Client: What are we starting from, and how does it sit?

Consultant: The target is ribosomal protein uL23 from Chloroflexota: MNPYQVVIRPIITEKSAIAAEQGQYTFLVDERANKVEIAEAVSYIFDVDVIKVRVQNRSPKFGRWGRKRVKRQSAQKKAIVTLPAGQRIEAFEGV

The starting minibinder is: DAEEREVRRRLRHAAEVLAALAERLREISRLAGERARRERADAVALQEAVLAHNRRRVRRLEEAGLLERVKGSEPWAEFERAFDELERAVRQ

Folding the sequences together gives this model.
């Protein structure tokens, strides 16, 4: 899977910024991506080593209550990527 | 001597890294233009993260005392150009 299809964007919140101080970085990833693909994609894009990947799956919020096919909000999968000491991914910040 | 060999080794490694990064910066600079409009904001967010990350890499080269020595090299020129293109793409 193309790295830019796997990694969609960083997720930058107060919680993820705190986690980034611990070497843990949060990304929105393609729901089809497994831990190995996520690690490889982040390593490629940022040229870093990835020690560990944790994923948080979210079920799509589709009701079958007569709603037609709604575009999938499947880009809700979060991945928390851990880097070795001495390597960082600077989170997106305000100026 | 051993100190000179170590510095030369570090410069060679930095040049290799910069060449690889220039290619990746060029790839990601096209990301927003290749995506549908509703996905473009995500692409820009990723581009901004890559830009910030690479600013840190340049800062690390400066802190290591290698920046001025690498600036005369072709890999640096390619990296700098690709970096500037990405920076402009992110801003407008």
């Amino acid at each position: 899977m193309n790295p830019y299809q796997v990694v969609i964007r960083p997720i930058i919140t107060e919680k993820s910024a705190i986690a980034a101080e611990q070497g843990q970085y949060t990304f929105l990833v393609d729901e089809r991506a497994n831990k190995v693909e996520i690690a490889e994609a982040v390593s490629y894009i940022f040229d870093v080593d990835v020690i560990k990947v944790r994923v948080q799956n979210r079920s799509p919020k589709f009701g079958r209550w007569g709603r037609k096919r709604v575009k999938r909000q499947s880009a809700q999968k979060k991945a928390i990527v851990t880097l070795p000491a001495g390597q960082r991914i600077e989170a997106f910040e305000g100026v | 001597d051993a100190e000179e060999r170590e510095v030369r080794r570090r410069l060679r490694h930095a040049a290799e890294v910069l060449a690889a990064l220039a290619e990746r910066l060029r790839e990601i600079s096209r990301l927003a233009g290749e995506r549908a409009r509703r996905e473009r904001a995500d692409a820009v967010a990723l581009q901004e993260a890559v830009l910030a990350h690479n600013r840190r890499r340049v800062r690390r080269l400066e802190e290591a005392g290698l920046l001025e020595r690498v600036k005369g090299s072709e890999p640096w020129a390619e990296f700098e150009r690709a970096f500037d293109e990405l920076e402009r793409a992110v801003r407008q």

All structures and binding outcomes here are computed, not measured. The binder's first helix lies against target Y4 and Y44. Its second runs across target R9, P10 and F46 to E90.

Client: What does round one do, with D42→L and R57→N in the binder?

Consultant: In the second helix, D42 forms a salt bridge with target R9, and R57 with target D47. The pair is predicted to be very harmful, leaving no reliable pose. Losing both charge pairings may explain it, but their shares are unknown.

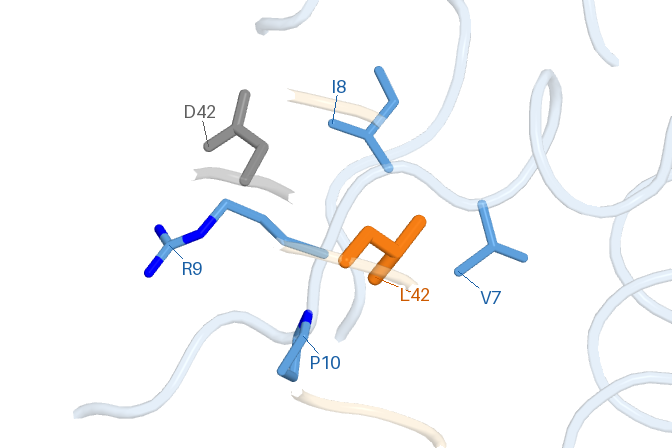
D42→L laid onto the earlier pose near target I8 and R9, with the old side chain gray, the new one orange and target residues blue. In every panel, a dashed line is a polar contact in that particular model; the description keeps to bonds found in a majority of the models.

Client: And D42→N alone?

Consultant: Besides its salt bridge, D42 rests against target I8 and R9. The variant scores below the start and has no dependable placement. Asparagine is similar in size but neutral, so charge probably matters in this pose.

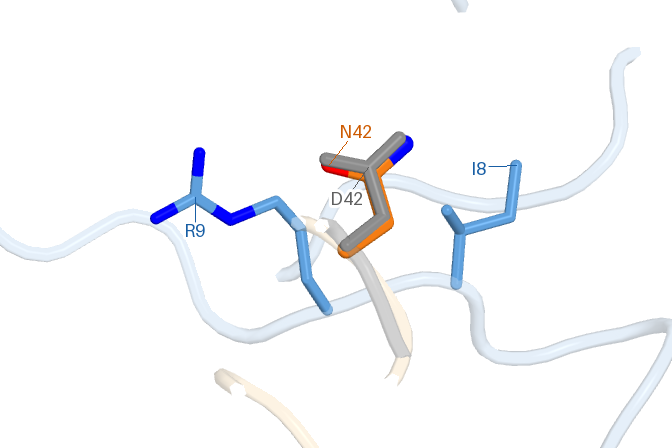
D42→N beside target I8 and R9.

Client: What about E48→D?

Consultant: E48, in the second helix, has no lasting target contact. The replacement is predicted to be harmful, and the pose becomes uncertain. Contacts don't explain this, though aspartate favors helices less than glutamate.

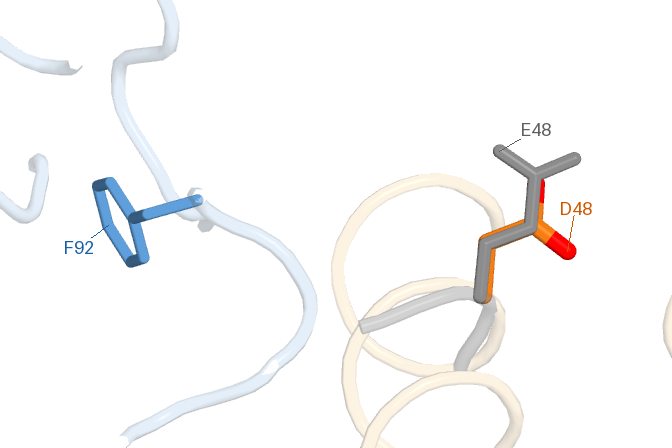
E48→D with target F92.

Client: How does R24→A fare?

Consultant: From the first helix, R24 hydrogen-bonds to target Y44's backbone and pairs with target D47. The variant is predicted to bind more weakly, with no clear pose. Alanine can supply neither interaction, a likely cause.

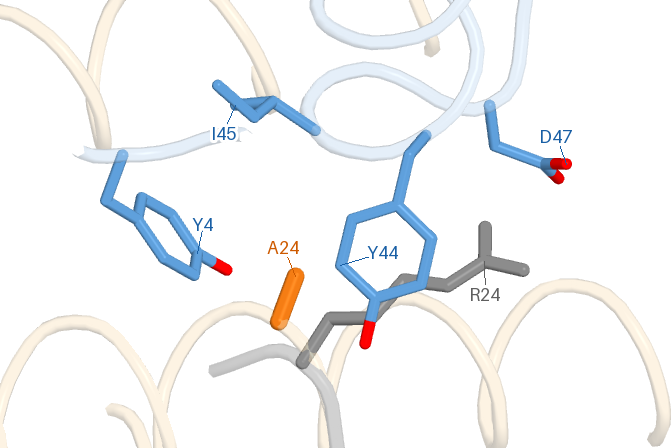
R24→A laid onto the earlier pose near target Y44 and D47.

Client: And H53→Y?

Consultant: H53, in the second helix, hydrogen-bonds to the backbones of target F46 and R88. Tyrosine scores below it and leaves the placement in doubt. The larger ring probably cannot reproduce those bonds.

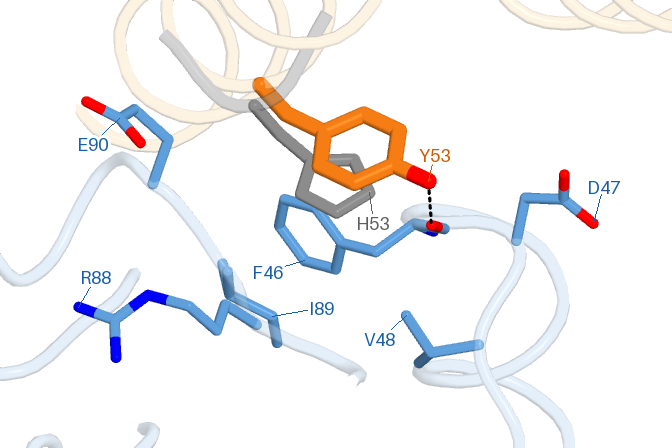
H53→Y among target F46, R88 and E90.

Client: What happens with V50→M?

Consultant: V50, in the second helix, sits against target F46. The variant is predicted to bind much more tightly and becomes the running best. Methionine reaches both target I45 and F46, plausibly covering that hydrophobic patch better. The pose also shifts: binder R24 leaves target Y44 and D47, while binder R9 and R10 pair with that aspartate.

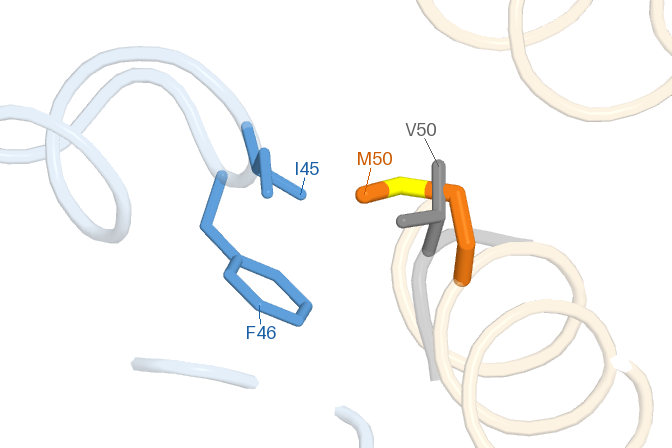
V50→M against target I45 and F46.

Client: Building on that, V17→I?

Consultant: V17, in the first helix, touches target Y4, Y44 and I45. The replacement is predicted to be harmless, without a gain, so it is not kept. Isoleucine meets the same residues, and its extra carbon seems to add little.

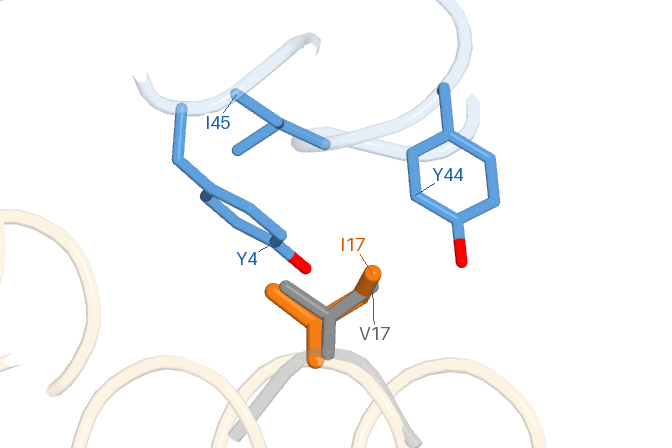
V17→I beside target Y4, Y44 and I45.

Client: What about R9→E with D42→P?

Consultant: Binder R9 pairs with target D47, and binder D42 with target R9. This variant scores far below the running best. Both salt bridges disappear, although proline still touches target I8 and R9. Lost charge pairing or a proline-distorted helix could be responsible.

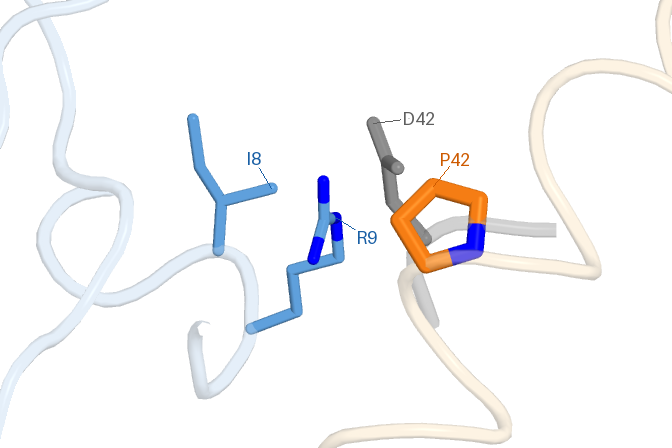
D42→P beside target I8 and R9.

Client: And R24→F with A45→R?

Consultant: R24 now lies on target Y4 and bonds to its backbone, while A45, in the second helix, touches target R9. Together they are predicted to be very harmful, and no trustworthy pose emerges. Phenylalanine cannot make that hydrogen bond, and the new arginine may repel target R9.

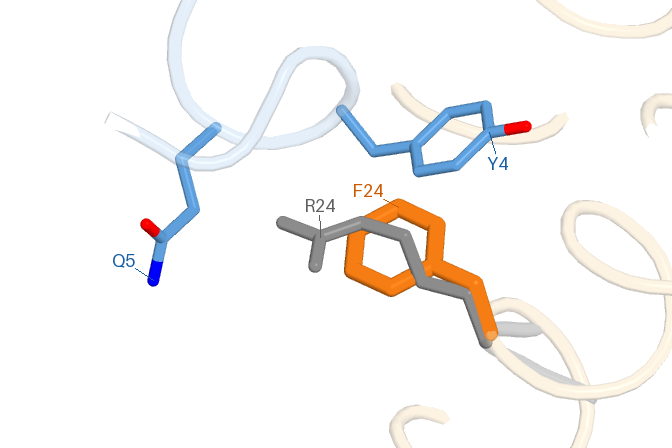
R24→F laid onto the earlier pose near target Y4 and Q5.

Client: How about R9→N with L21→I?

Consultant: In the first helix, R9 pairs with target D47 and L21 touches target Y4. The variant is predicted to bind more weakly. Isoleucine still meets Y4, but asparagine makes no stable contact. The missing salt bridge is a plausible cause, though not an isolated one.

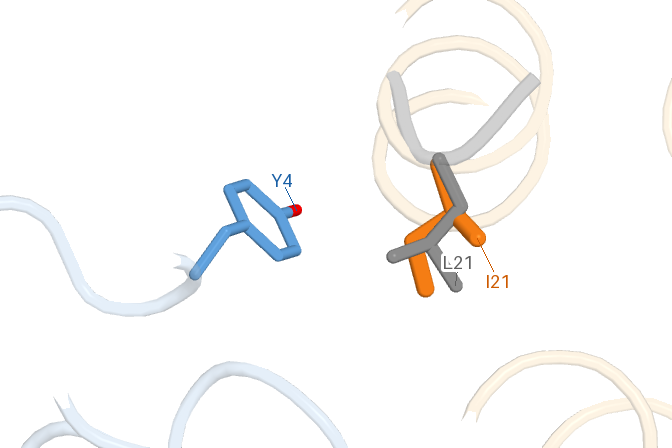
L21→I against target Y4.

Client: What does A49→K do?

Consultant: A49, in the second helix, rests on target P10. Lysine scores far below it. It touches target P10 and A91, while binder L46 loses target R9 and binder H53 loses target I89. A long, charged side chain probably crowds this nonpolar spot.

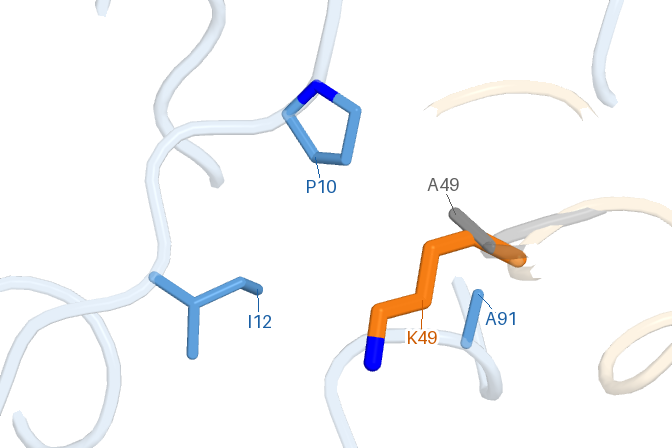
A49→K near target P10 and A91.

Client: And A20→G with L31→R?

Consultant: A20, in the first helix, touches target Y4, while L31, in a loop, has no regular target contact. The pair is predicted to be helpful, and both replacements join the running best. Glycine only grazes Y4, and R31 makes no lasting contact. Binder V17 trades its packing on Y4 for a backbone hydrogen bond, L46 reaches Y4, and R57 bonds to target F46's backbone. Removing the methyl group may let Y4 resettle, but neither replacement can be credited alone.

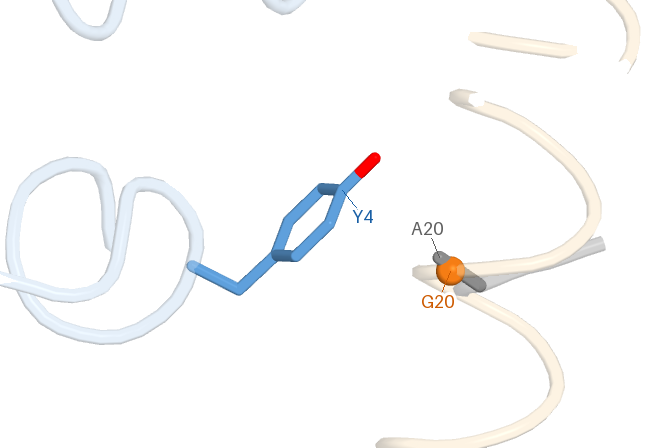
A20→G beside target Y4.

Client: From there, A45→E?

Consultant: A45 touches target R9. The variant scores about level with the running best and is not adopted. Glutamate adds a salt bridge to that arginine, but binder L46 loses target Y4 and binder H53 loses its bond to target F46, perhaps cancelling the gain.

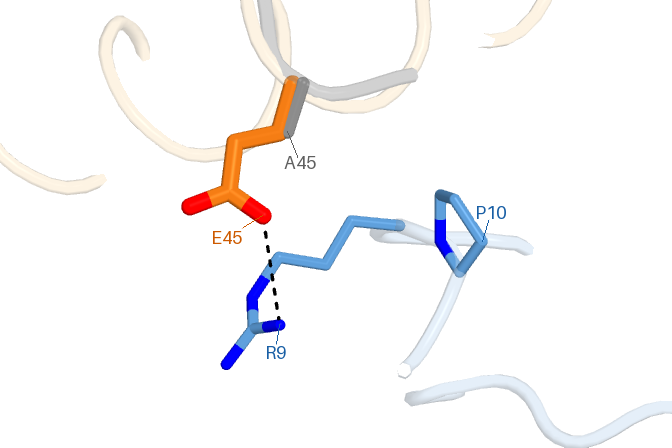
A45→E near target R9 and P10.

Client: What about R8→L with R38→E?

Consultant: R8, in the first helix, and R38, in the second, both lack persistent target contacts. The pair is predicted to be harmful. E38 gains a salt bridge to target K71 and L8 stays uninvolved, while binder L46 loses target Y4 and binder R57 its bond to target F46. A peripheral charge pair may not repay those central losses.

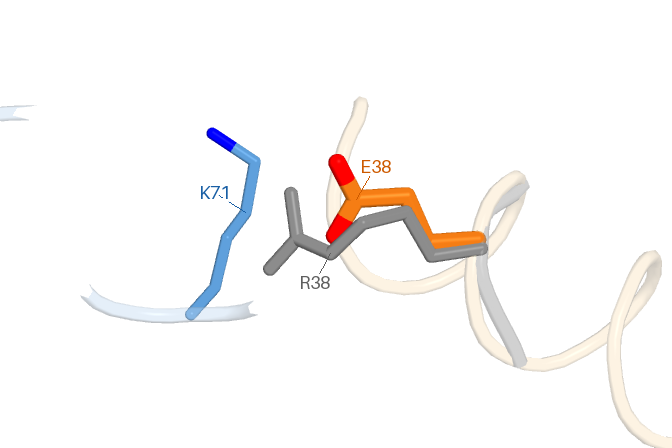
R38→E with target K71.

Client: And R57→Q?

Consultant: R57 hydrogen-bonds to target F46's backbone. The replacement is predicted to be harmless but brings no improvement, so arginine stays. Glutamine merely brushes target E90, suggesting that the bond is dispensable in this pose.

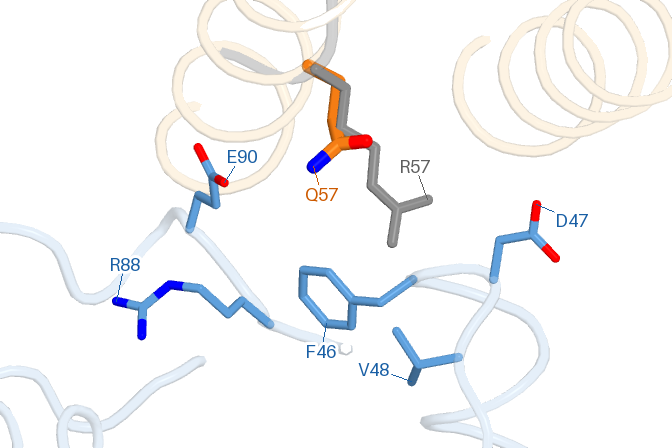
R57→Q near target F46 and E90.

Client: How do R24→H and D42→N fare together?

Consultant: R24 bonds to target Y4's backbone, and D42 pairs with target R9. Predicted binding is about unchanged, and neither is kept. Histidine still lies on Y4 and asparagine on target I8 and R9, without the hydrogen bond or salt bridge. D42→N was harmful in the starting design, so the improved interface may depend less on that charge, unless histidine compensates.

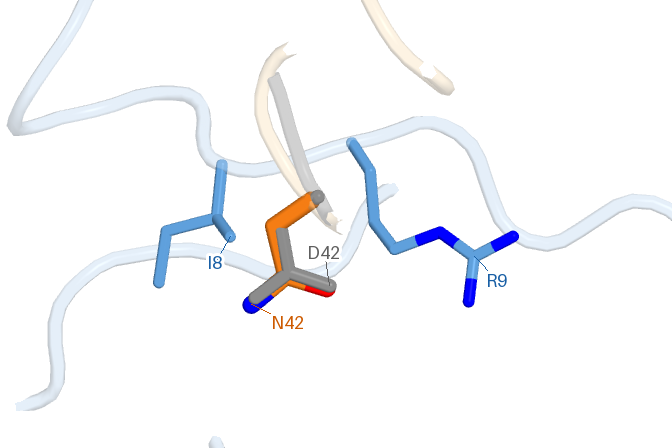
D42→N beside target I8 and R9.

Client: What about D42→Y with A45→L?

Consultant: Both positions touch target R9, and D42 also meets target I8. The variant scores far below the running best, with no credible pose. Since losing the charge was just tolerated, added bulk is the likelier trouble, at either position or both.

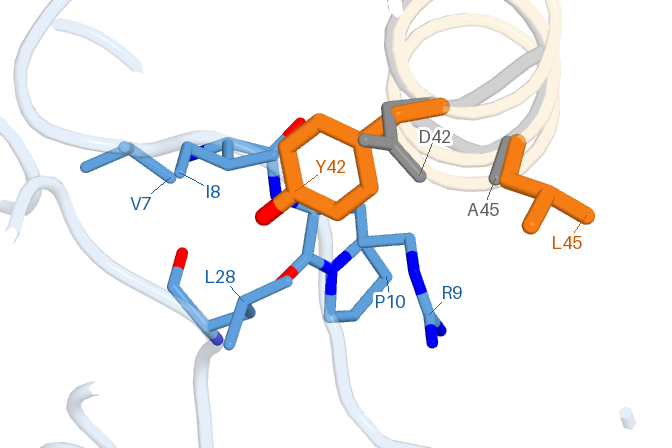
D42→Y and A45→L laid onto the earlier pose near target I8, R9 and P10.

Client: And M50→Y?

Consultant: M50 covers target I45 and F46. Tyrosine is predicted to be harmless, with no advantage, so methionine remains. The ring keeps both contacts and bonds to I45's backbone. The patch seems to accept different large side chains that span it.

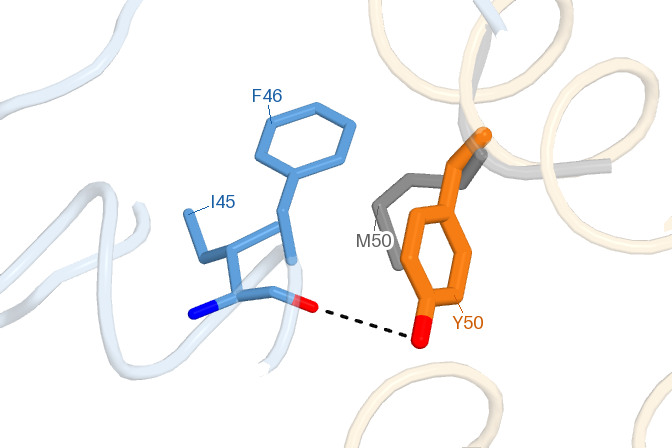
M50→Y against target I45 and F46.

Client: What happens with L46→P and R60→K?

Consultant: In the second helix, L46 touches target Y4, and R60 pairs with target E90 and E93. The variant is predicted to bind much more weakly and finds no convincing pose. Lysine keeps the charge, so a helix-breaking proline is the stronger suspect, though neither is tested alone.

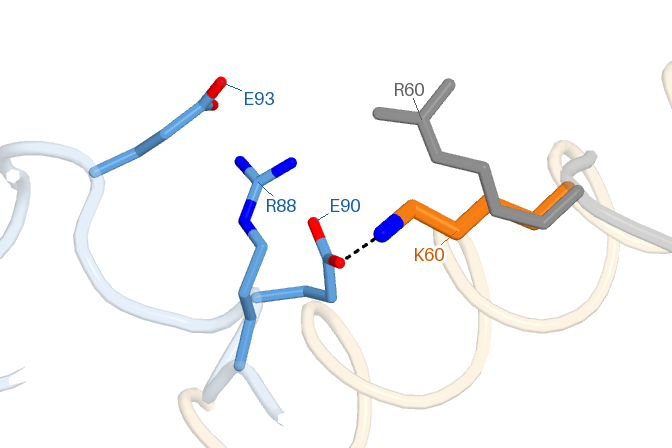
R60→K near target E90 and E93.

Client: Which design is best overall?

Consultant: The one from round twelve, carrying V50→M, A20→G and L31→R. It scores far above the start, with a confidently predicted interface: DAEEREVRRRLRHAAEVLAGLAERLREISRRAGERARRERADAVALQEAMLAHNRRRVRRLEEAGLLERVKGSEPWAEFERAFDELERAVRQ

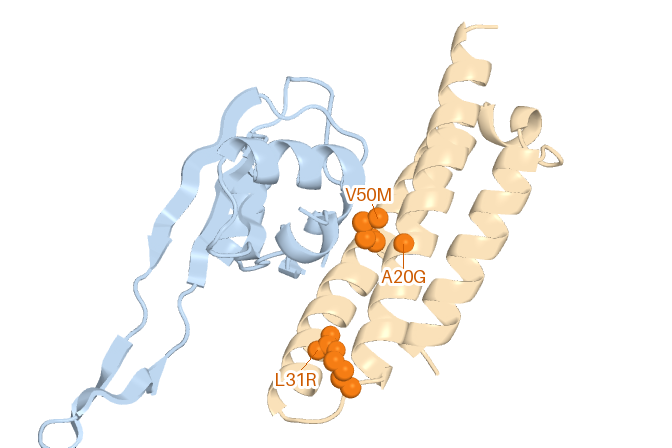
The final complex, target pale blue and binder pale orange, with side chains that differ from the start as orange spheres.

Client: So what does this target want from a binder?

Consultant: The predictions favor a long hydrophobic or aromatic side chain at binder position 50, spanning target I45 and F46. Binder V17 and L21 add nonpolar packing around target Y44 and Y4, beside glycine at 20, whose support comes only with R31. Histidine suits position 53, bonding to the target backbone, and a small residue suits 49, against target P10.

Around this core, they favor complementary charges: binder R9 and R10 at target D47, binder R60 at target E90 and E93, and binder D42 at target R9, though that last pairing looks negotiable. Extra salt bridges do not guarantee a gain. Avoid lysine at 49 and tyrosine at 53 and, on the less certain evidence of paired replacements, prolines in the second helix and bulky hydrophobic or positive side chains facing target R9.